# Side-chain swaps in a minibinder against a HicB-like antitoxin protein

The target is a HicB-like antitoxin domain-containing protein from unclassified Bacteroidales, possibly a single domain of it: MEKVLVEISYTGNNYCAHAPVLQGCVSTGTTLDEMKENIAEAIAFHVEGSLKDNDPVPDVFKGEYELEFKLSVEALLNTYSDILTKTAYTGLPISM

The starting binder has 88 residues: SALKPLLEPLKPIFELIEFFSDEEKRIVAKFLLMALEMFYGEIERMDPEFAEKVRIGLENIDKMSSEEVENGLREIEDFRKEMLRAMN

This is the structural model for those sequences.
């Protein structure tokens, strides 16, 4: 079974995904499951459109494939570093 | 309490852990322990047993096995769920 790389990220509000093998193939979701569904649909739409236009598609799409999700831990922790810095700085009430 | 705004945004990090390697899980665990340390006094007052786990984890995270790191992440997730439930 061929694997299609999907790079995911978290912005602090949404999950984002893109498939590097397909230029401009991106999606988002407010939940992880929603994002997974949306990127699968975006990939299918992109491939279908390419086939209709007689544009080449990457070989991985010529048979059965599954999505392989990856994210950068560094990018994720950078997102959280900003959130947690704000919490440590401003999230504590003034003591009485 | 400052624990609620610390813990609430953490749900996505636990949902995304399944995508990390063992080394990446260690990096995440260390990050979370450092964040919890910023609120150590409040954690100790609410759950002294877990506070002790945070202290021990910070000391030993670089030497822990992959299984110990995964168990530690689950314990942090359980603490988050317990504390948020108690604050409702």
């Amino acid at each position: 079974m061929e694997k299609v790389l999907v790079e995911i990220s978290y912005t602090g509000n949404n999950y984002c995904a893109h498939a590097p093998v397909l230029q401009g193939c991106v999606s988002t979701g407010t939940t992880l499951d929603e994002m997974k569904e949306n990127i699968a649909e975006a990939i299918a739409f992109h491939v279908e459109g390419s086939l209709k236009d007689n544009d080449p598609v990457p070989d991985v799409f010529k048979g059965e494939y599954e999505l392989e999700f990856k994210l950068s831990v560094e990018a994720l922790l950078n997102t959280y570093s900003d959130i947690l810095t704000k919490t440590a700085y401003t999230g504590l009430p003034i003591s009485m | 309490s400052a624990l609620k705004p610390l813990l609430e945004p953490l749900k996505p990090i636990f949902e995304l852990i399944e995508f990390f390697s063992d080394e990446e899980k260690r990096i995440v665990a260390k990050f979370l322990l450092m964040a919890l340390e910023m609120f150590y006094g409040e954690i100790e007052r609410m759950d002294p047993e877990f506070a002790e786990k945070v202290r021990i984890g910070l000391e030993n995270i670089d030497k822990m096995s992959s299984e110990e790191v995964e168990n530690g992440l689950r314990e942090i997730e359980d603490f988050r769920k317990e504390m948020l439930r108690a604050m409702n």

The site is largely hydrophobic. The target's helices contribute Val73, Leu76, Leu77, Tyr80, Ile83, Leu84 and Thr87, along with Leu32 and Lys36, while its strands supply Ile8, Tyr10, Tyr15 and Phe69. The binder meets this surface with its first two helices and the loop between them.

Nothing here has been assayed: the structures and all effects on binding are a model's predictions. Each mutant is built from, and compared with, the best design so far, called the current lead. Swapped residues always belong to the binder.

1. In helix 1, Pro9 touches target Ile83 and makes a backbone hydrogen bond to target Tyr80; in helix 2, Phe31 covers target Leu77, Tyr80 and Leu84. What follows from valine in place of Pro9 and isoleucine in place of Phe31? Predicted affinity is lower. Val9 keeps proline's contacts, but Ile31 only grazes target Leu84, so the missing ring is the likelier cause.

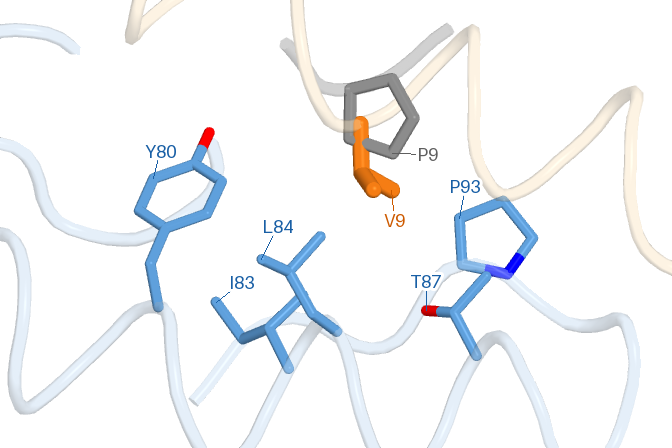
Valine in place of Pro9 near target Tyr80 and Ile83, with the old side chain gray, the new one orange and target residues blue. Here and below, any dashes link polar atoms that lie close in one sampled model; the text follows the consensus of the predictions, so the two can differ.

2. In helix 2, Glu24 rests on target Val73 and Phe39 brushes target Leu92. How does the binder fare with phenylalanine in place of Glu24 and glycine in place of Phe39? It ranks far lower, and the model cannot place it reliably. Glycine may destabilize the helix, or the new ring may crowd the interface.

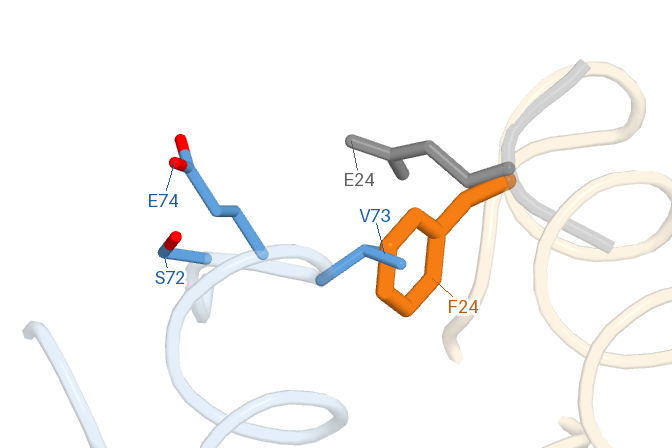
Phenylalanine in place of Glu24, overlaid on the earlier design's pose beside target Val73.

3. Glu15 hydrogen-bonds to target Tyr15, while Ile27 just reaches target Val73 and Leu77. What comes of glutamine in place of Glu15 and alanine in place of Ile27? Predicted affinity is about the same, and the starting design remains the current lead. Gln15 keeps the hydrogen bond, which suggests that the negative charge is dispensable, and Ala27 gives up only marginal contact.

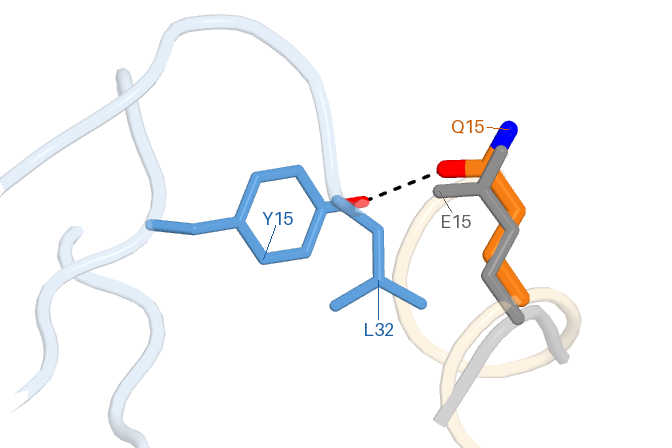
Glutamine in place of Glu15, with target Tyr15 and Leu32.

4. Phe19 lies against target Ile8, Leu32 and Phe69, and the loop residue Phe20 against target Leu71, Val73 and Leu76. What happens with methionine in place of Phe19 and valine in place of Phe20? The pair is expected to reduce affinity. Met19 keeps its partners and adds target Leu71, but Val20 falls short of target Leu76. Aromatic rings probably fill this hydrophobic patch better.

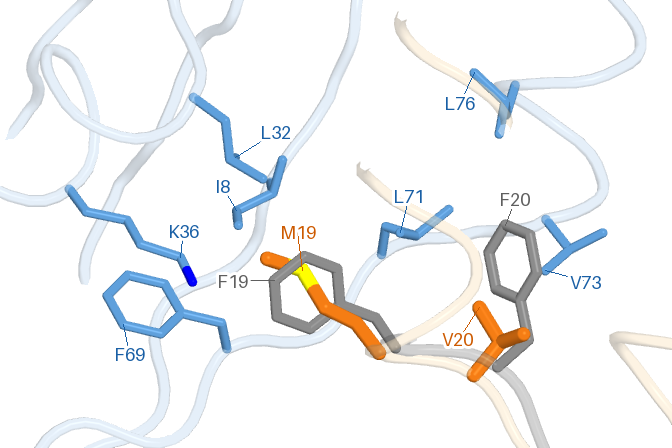
Methionine in place of Phe19 and valine in place of Phe20, among target Ile8, Phe69, Leu71 and Leu76.

5. Ala2 touches target Leu92, and Ile13 meets target Tyr80 through both packing and a backbone hydrogen bond. What is the effect of methionine in place of Ala2 and glutamine in place of Ile13? Predicted affinity is much lower, with no dependable binding arrangement. A polar amide may be costly to bury beside target Tyr80, though the methionine could also contribute.

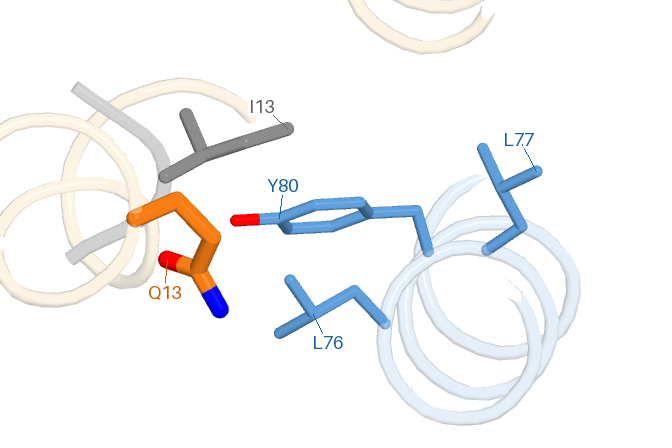
Glutamine in place of Ile13, near target Leu76, Leu77 and Tyr80.

6. Glu24 contacts target Val73, and Phe31 spans target Leu77, Tyr80 and Leu84. Where does a mutant with serine in place of Glu24 and valine in place of Phe31 rank? It ranks far lower, and its position on the target is uncertain. Both side chains shrink and are less favorable in a helix, which plausibly loosens the hold of helix 2.

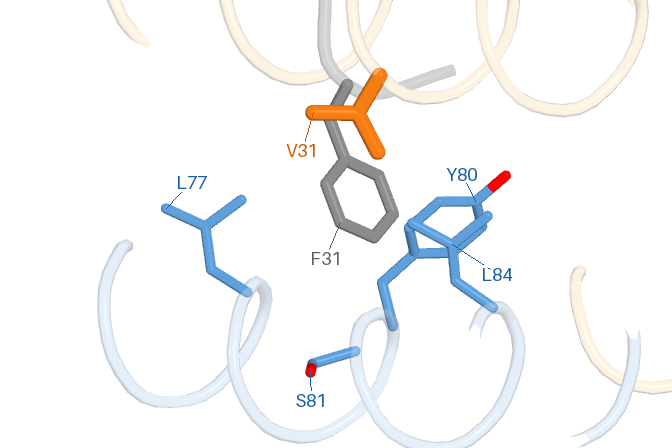
Valine in place of Phe31, facing target Leu77, Tyr80 and Leu84.

7. Ile13 sits against target Tyr80, and Glu15 hydrogen-bonds to target Tyr15. What do arginine in place of Ile13 and methionine in place of Glu15 do? They are expected to reduce affinity sharply, and no trustworthy complex emerges. Arginine is the stronger suspect, since it brings a long, charged side chain into hydrophobic surroundings.

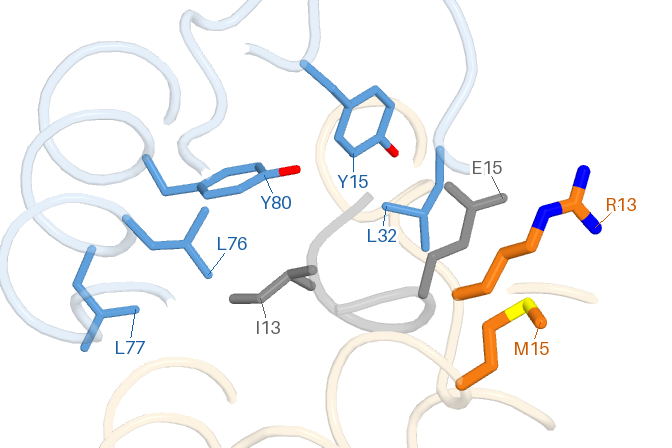
Arginine in place of Ile13 and methionine in place of Glu15, overlaid on the earlier design's pose near target Tyr15 and Tyr80.

8. Leu6 leans on target Leu84, and Pro9 meets target Tyr80 and Ile83. How about isoleucine in place of Leu6 and glutamine in place of Pro9? Predicted affinity is higher, and this mutant becomes the current lead. The old contacts persist, both new residues reach target Thr87, and Gln9 hydrogen-bonds to it while also touching target Pro93. Binder Leu10 gains target Leu84. Threonine offers both a methyl and a hydroxyl group, so a hydrocarbon and an amide may suit it well together.

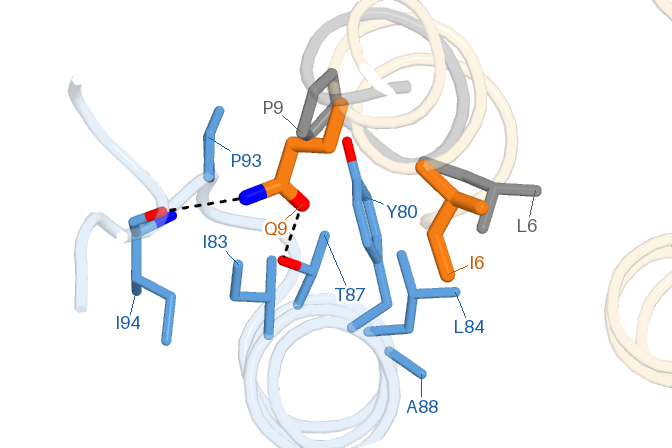
Isoleucine in place of Leu6 and glutamine in place of Pro9, with target Ile83, Leu84, Thr87 and Pro93.

9. Gln9 now contacts target Tyr80, Ile83, Thr87 and Pro93, whereas binder Met83, in helix 4, has no lasting contact with the target. What results from leucine in place of Gln9 and glutamine in place of Met83? The mutant ranks lower. Leu9 loses target Pro93 and the hydrogen bond to target Thr87, and binder Pro5 slips off that threonine. This points to a role for the amide, although the distant swap could affect the fold.

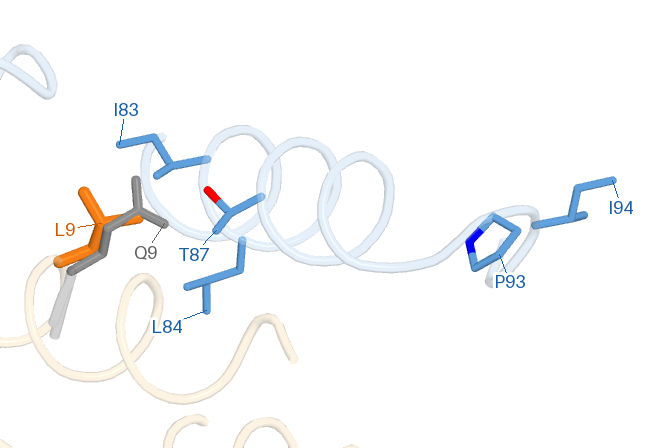
Leucine in place of Gln9, beside target Ile83, Thr87 and Pro93.

10. Ile13 touches target Tyr80, and Phe31 lies across target Leu77, Tyr80, Ser81 and Leu84. What does leucine in place of each bring? Predicted affinity is far lower. Leu13 keeps target Tyr80 and adds target Leu76, but Leu31 retains only target Leu84. The contacts suggest that hydrophobicity alone cannot replace a broad, flat ring at position 31.

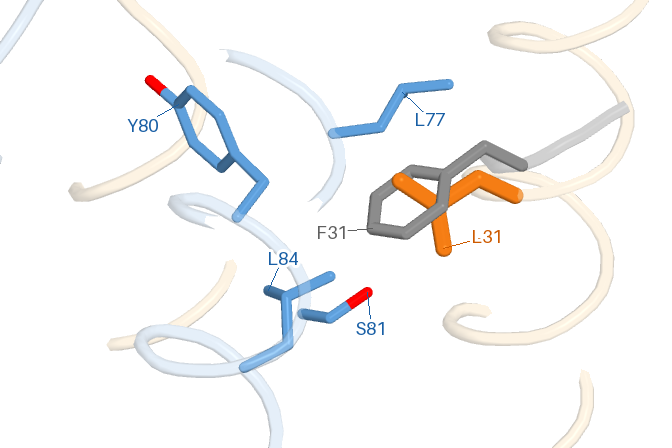
Leucine in place of Phe31, with target Leu77, Tyr80, Ser81 and Leu84.

11. Pro12 rests on target Tyr10, and Glu15 hydrogen-bonds to target Tyr15. How do asparagine in place of Pro12 and proline in place of Glu15 compare? The mutant ranks about level and is not kept. Asn12 hydrogen-bonds to both tyrosines, but Pro15 makes only faint contact, and binder Gln9 loses its hydrogen bond to target Thr87. The gains and losses may cancel.

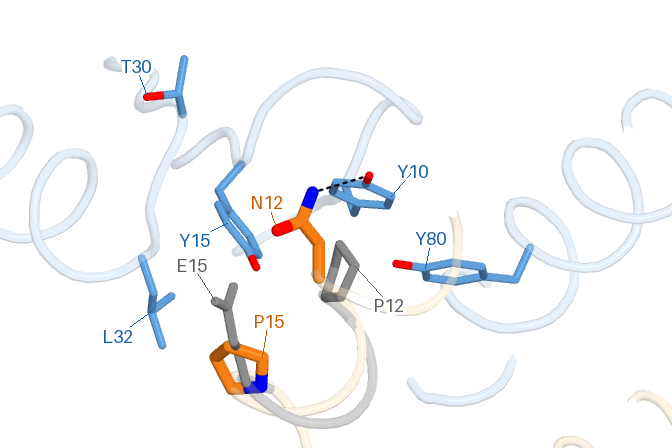
Asparagine in place of Pro12 and proline in place of Glu15, near target Tyr10, Tyr15 and Leu32.

12. With Pro12 on target Tyr10 and Phe31 on the target helix around Tyr80, what follows from glutamine in place of Pro12 and leucine in place of Phe31? These swaps are expected to reduce affinity greatly, and the model finds no convincing fit. Leucine at 31 is shared with mutant 10, again implicating the lost ring without clearing the glutamine.

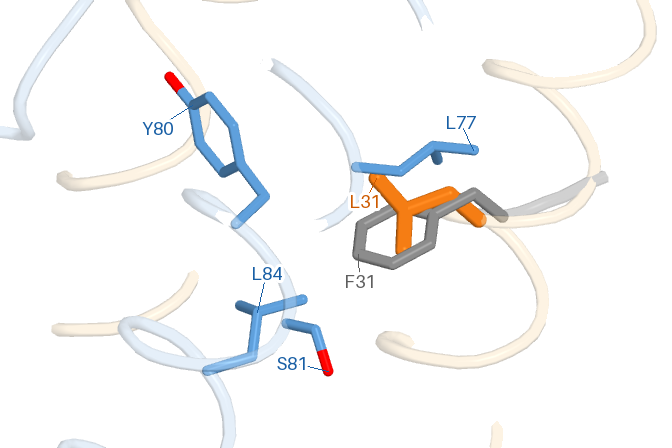
Leucine in place of Phe31, opposite target Leu77, Tyr80 and Leu84.

13. Pro12 contacts target Tyr10, while Ile27 skims target Val73 and Leu77. What happens with alanine in place of Pro12 and leucine in place of Ile27? The mutant ranks higher, and both swaps carry forward. Ala12 nestles against target Tyr10 and Tyr15 and makes a backbone hydrogen bond to target Tyr80, while Leu27 remains peripheral. A small, helix-friendly residue may let helix 1 settle among the tyrosines, though neither swap is tested alone.

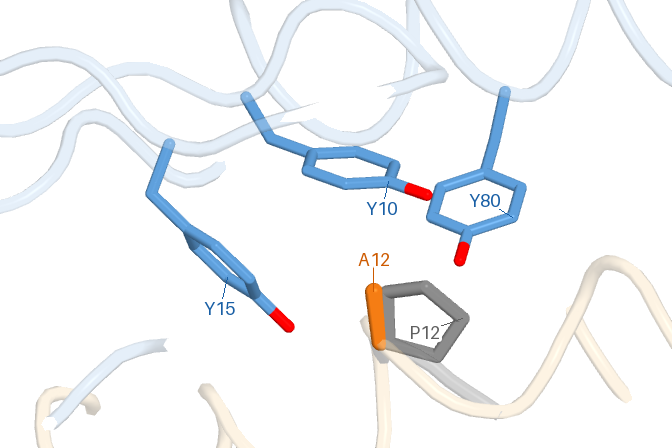
Alanine in place of Pro12, among target Tyr10, Tyr15 and Tyr80.

14. Glu15 hydrogen-bonds to target Tyr15, and Phe19 touches target Ile8, Leu32, Lys36 and Phe69. What is the effect of valine in place of Glu15 and tyrosine in place of Phe19? The pair is expected to enhance affinity and joins the current lead. Val15 trades the hydrogen bond for packing against target Tyr15 and Leu32. Tyr19 keeps a ring in the hydrophobic patch, adds target Leu71 and hydrogen-bonds to target Lys36. Binder Leu27 and Val28 also settle on target Leu77, and together these gains seem to outweigh contacts lost by binder Ile13 and Leu16.

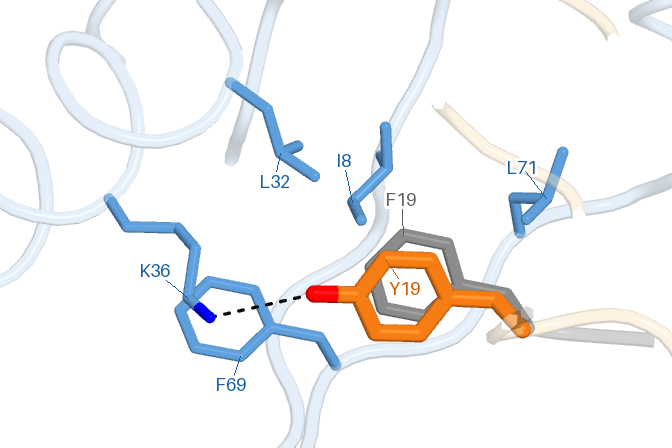
Tyrosine in place of Phe19, with target Ile8, Leu32, Lys36, Phe69 and Leu71.

15. Gln9 engages target Tyr80, Ile83 and Thr87, and Leu16 touches target Tyr15 and Leu76. How does the design respond to phenylalanine in place of Gln9 and methionine in place of Leu16? Predicted affinity is much lower, and the binder's placement is unreliable. The ring cannot make glutamine's side-chain hydrogen bond and may be too bulky; flexible methionine could add to the cost.

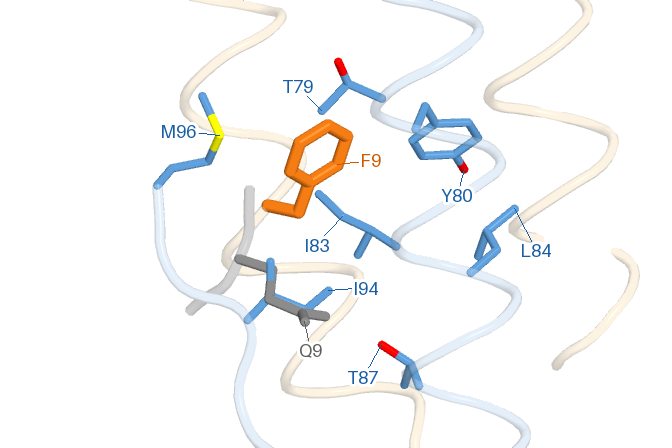
Phenylalanine in place of Gln9, near target Tyr80, Ile83 and Thr87.

16. Ala2 now touches target Thr87, and Leu10 lies on target Tyr80 and Leu84. What comes of serine in place of Ala2 and isoleucine in place of Leu10? Predicted affinity is essentially unchanged, so the current lead stays. Ser2 hydrogen-bonds to the backbone of target Thr87 and Gly91, perhaps offsetting the contacts that binder Ile10 and Ala12 no longer make with target Tyr80.

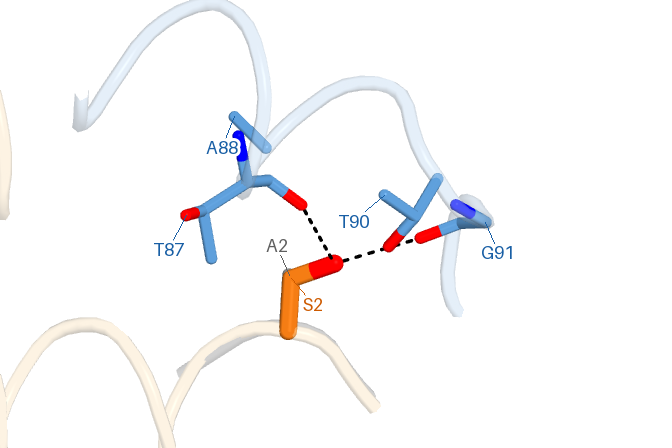
Serine in place of Ala2, beside target Thr87 and Gly91.

17. Ala2 sits by target Thr87, and Ala12 among target Tyr10, Tyr15 and Tyr80. Where do threonine in place of Ala2 and leucine in place of Ala12 leave the binder? It ranks far lower, without a well-defined complex. Leucine may overfill a space that accommodates alanine, proline and asparagine, but there are no contacts to confirm this.

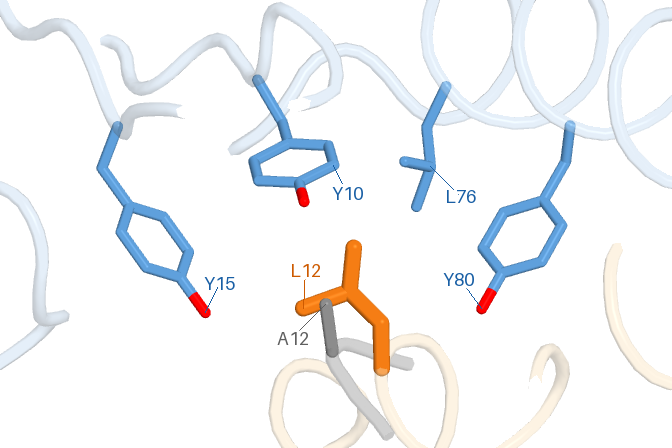
Leucine in place of Ala12, with target Tyr10, Tyr15 and Tyr80.

18. Leu16 bridges target Tyr15 and Leu76, and Phe31 covers target Leu77, Tyr80, Ser81 and Leu84. What do proline in place of Leu16 and leucine in place of Phe31 do? They are expected to reduce affinity severely, leaving the binding geometry unresolved. Proline probably distorts helix 1 while helix 2 loses its broadest contact.

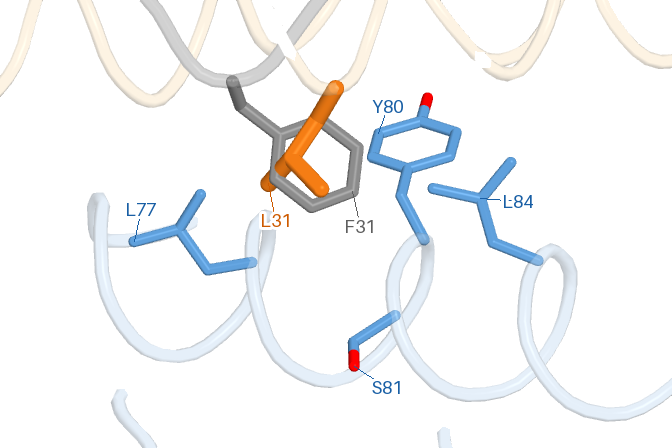
Leucine in place of Phe31, alongside target Leu77, Tyr80, Ser81 and Leu84.

19. Ile6 contacts target Leu84 and Thr87, and Leu10 contacts target Tyr80 and Leu84. What follows from leucine in place of Ile6 and isoleucine in place of Leu10? Predicted affinity is lower. Leu6 scarcely reaches target Leu84, Ile10 keeps only target Tyr80, and binder Gln9 and Ala12 lose hydrogen bonds. Since mutant 16 tolerates Ile10, the altered branching at position 6 is the likelier cause, though Ser2 may have masked a cost there.

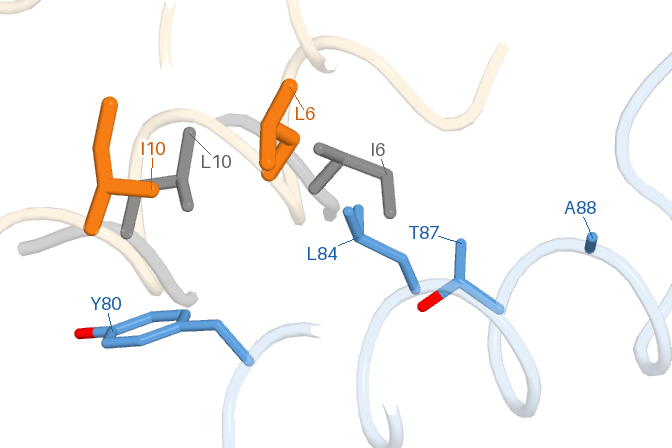
Leucine in place of Ile6 and isoleucine in place of Leu10, near target Tyr80, Leu84 and Thr87.

The best design overall is mutant 14, which carries Ile6, Gln9, Ala12, Val15, Tyr19 and Leu27. It ranks far higher than the starting binder, and its interface is predicted with confidence.

Its sequence is: SALKPILEQLKAIFVLIEYFSDEEKRLVAKFLLMALEMFYGEIERMDPEFAEKVRIGLENIDKMSSEEVENGLREIEDFRKEMLRAMN

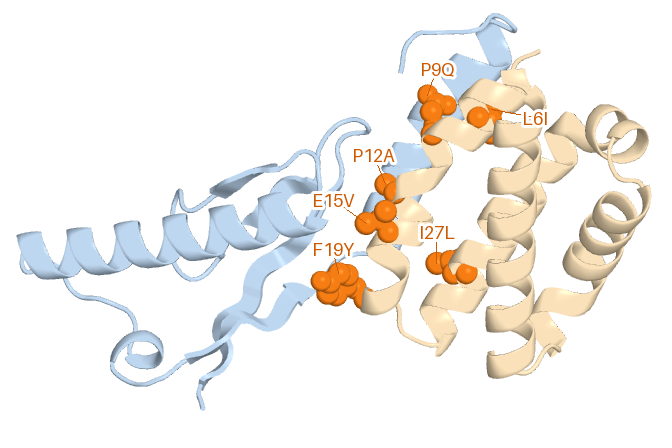
The whole final complex, with the target pale blue, the binder pale orange and the side chains that differ from the start as orange spheres.

What does this target want from a binder? Because the swaps come in pairs, preferences at single positions are inferences. Against the target helix bearing Tyr80 and Leu84, the predictions favor a hydrophobic face made of binder Leu10, Ile13 and especially the ring of Phe31. Near target Thr87, they favor isoleucine at 6 and a hydrogen-bonding glutamine at 9. By target Tyr10 and Tyr15, they favor a small residue at 12 and a compact nonpolar one at 15, with Leu16 retained. The patch around target Phe69 and Leu71 appears to suit aromatic rings at 19 and 20, with tyrosine at 19 also bonding to target Lys36, while binder Leu27 and Val28 add packing on target Leu77.

The predictions argue against aliphatic replacements for Phe31, polar or charged residues at 13, leucine or phenylalanine at 9, bulk at 12, proline at 16, and removing both rings at 19 and 20. New hydrogen bonds bring no predicted gain in the mutants that acquire them at position 2 or through asparagine at 12 while giving up other contacts.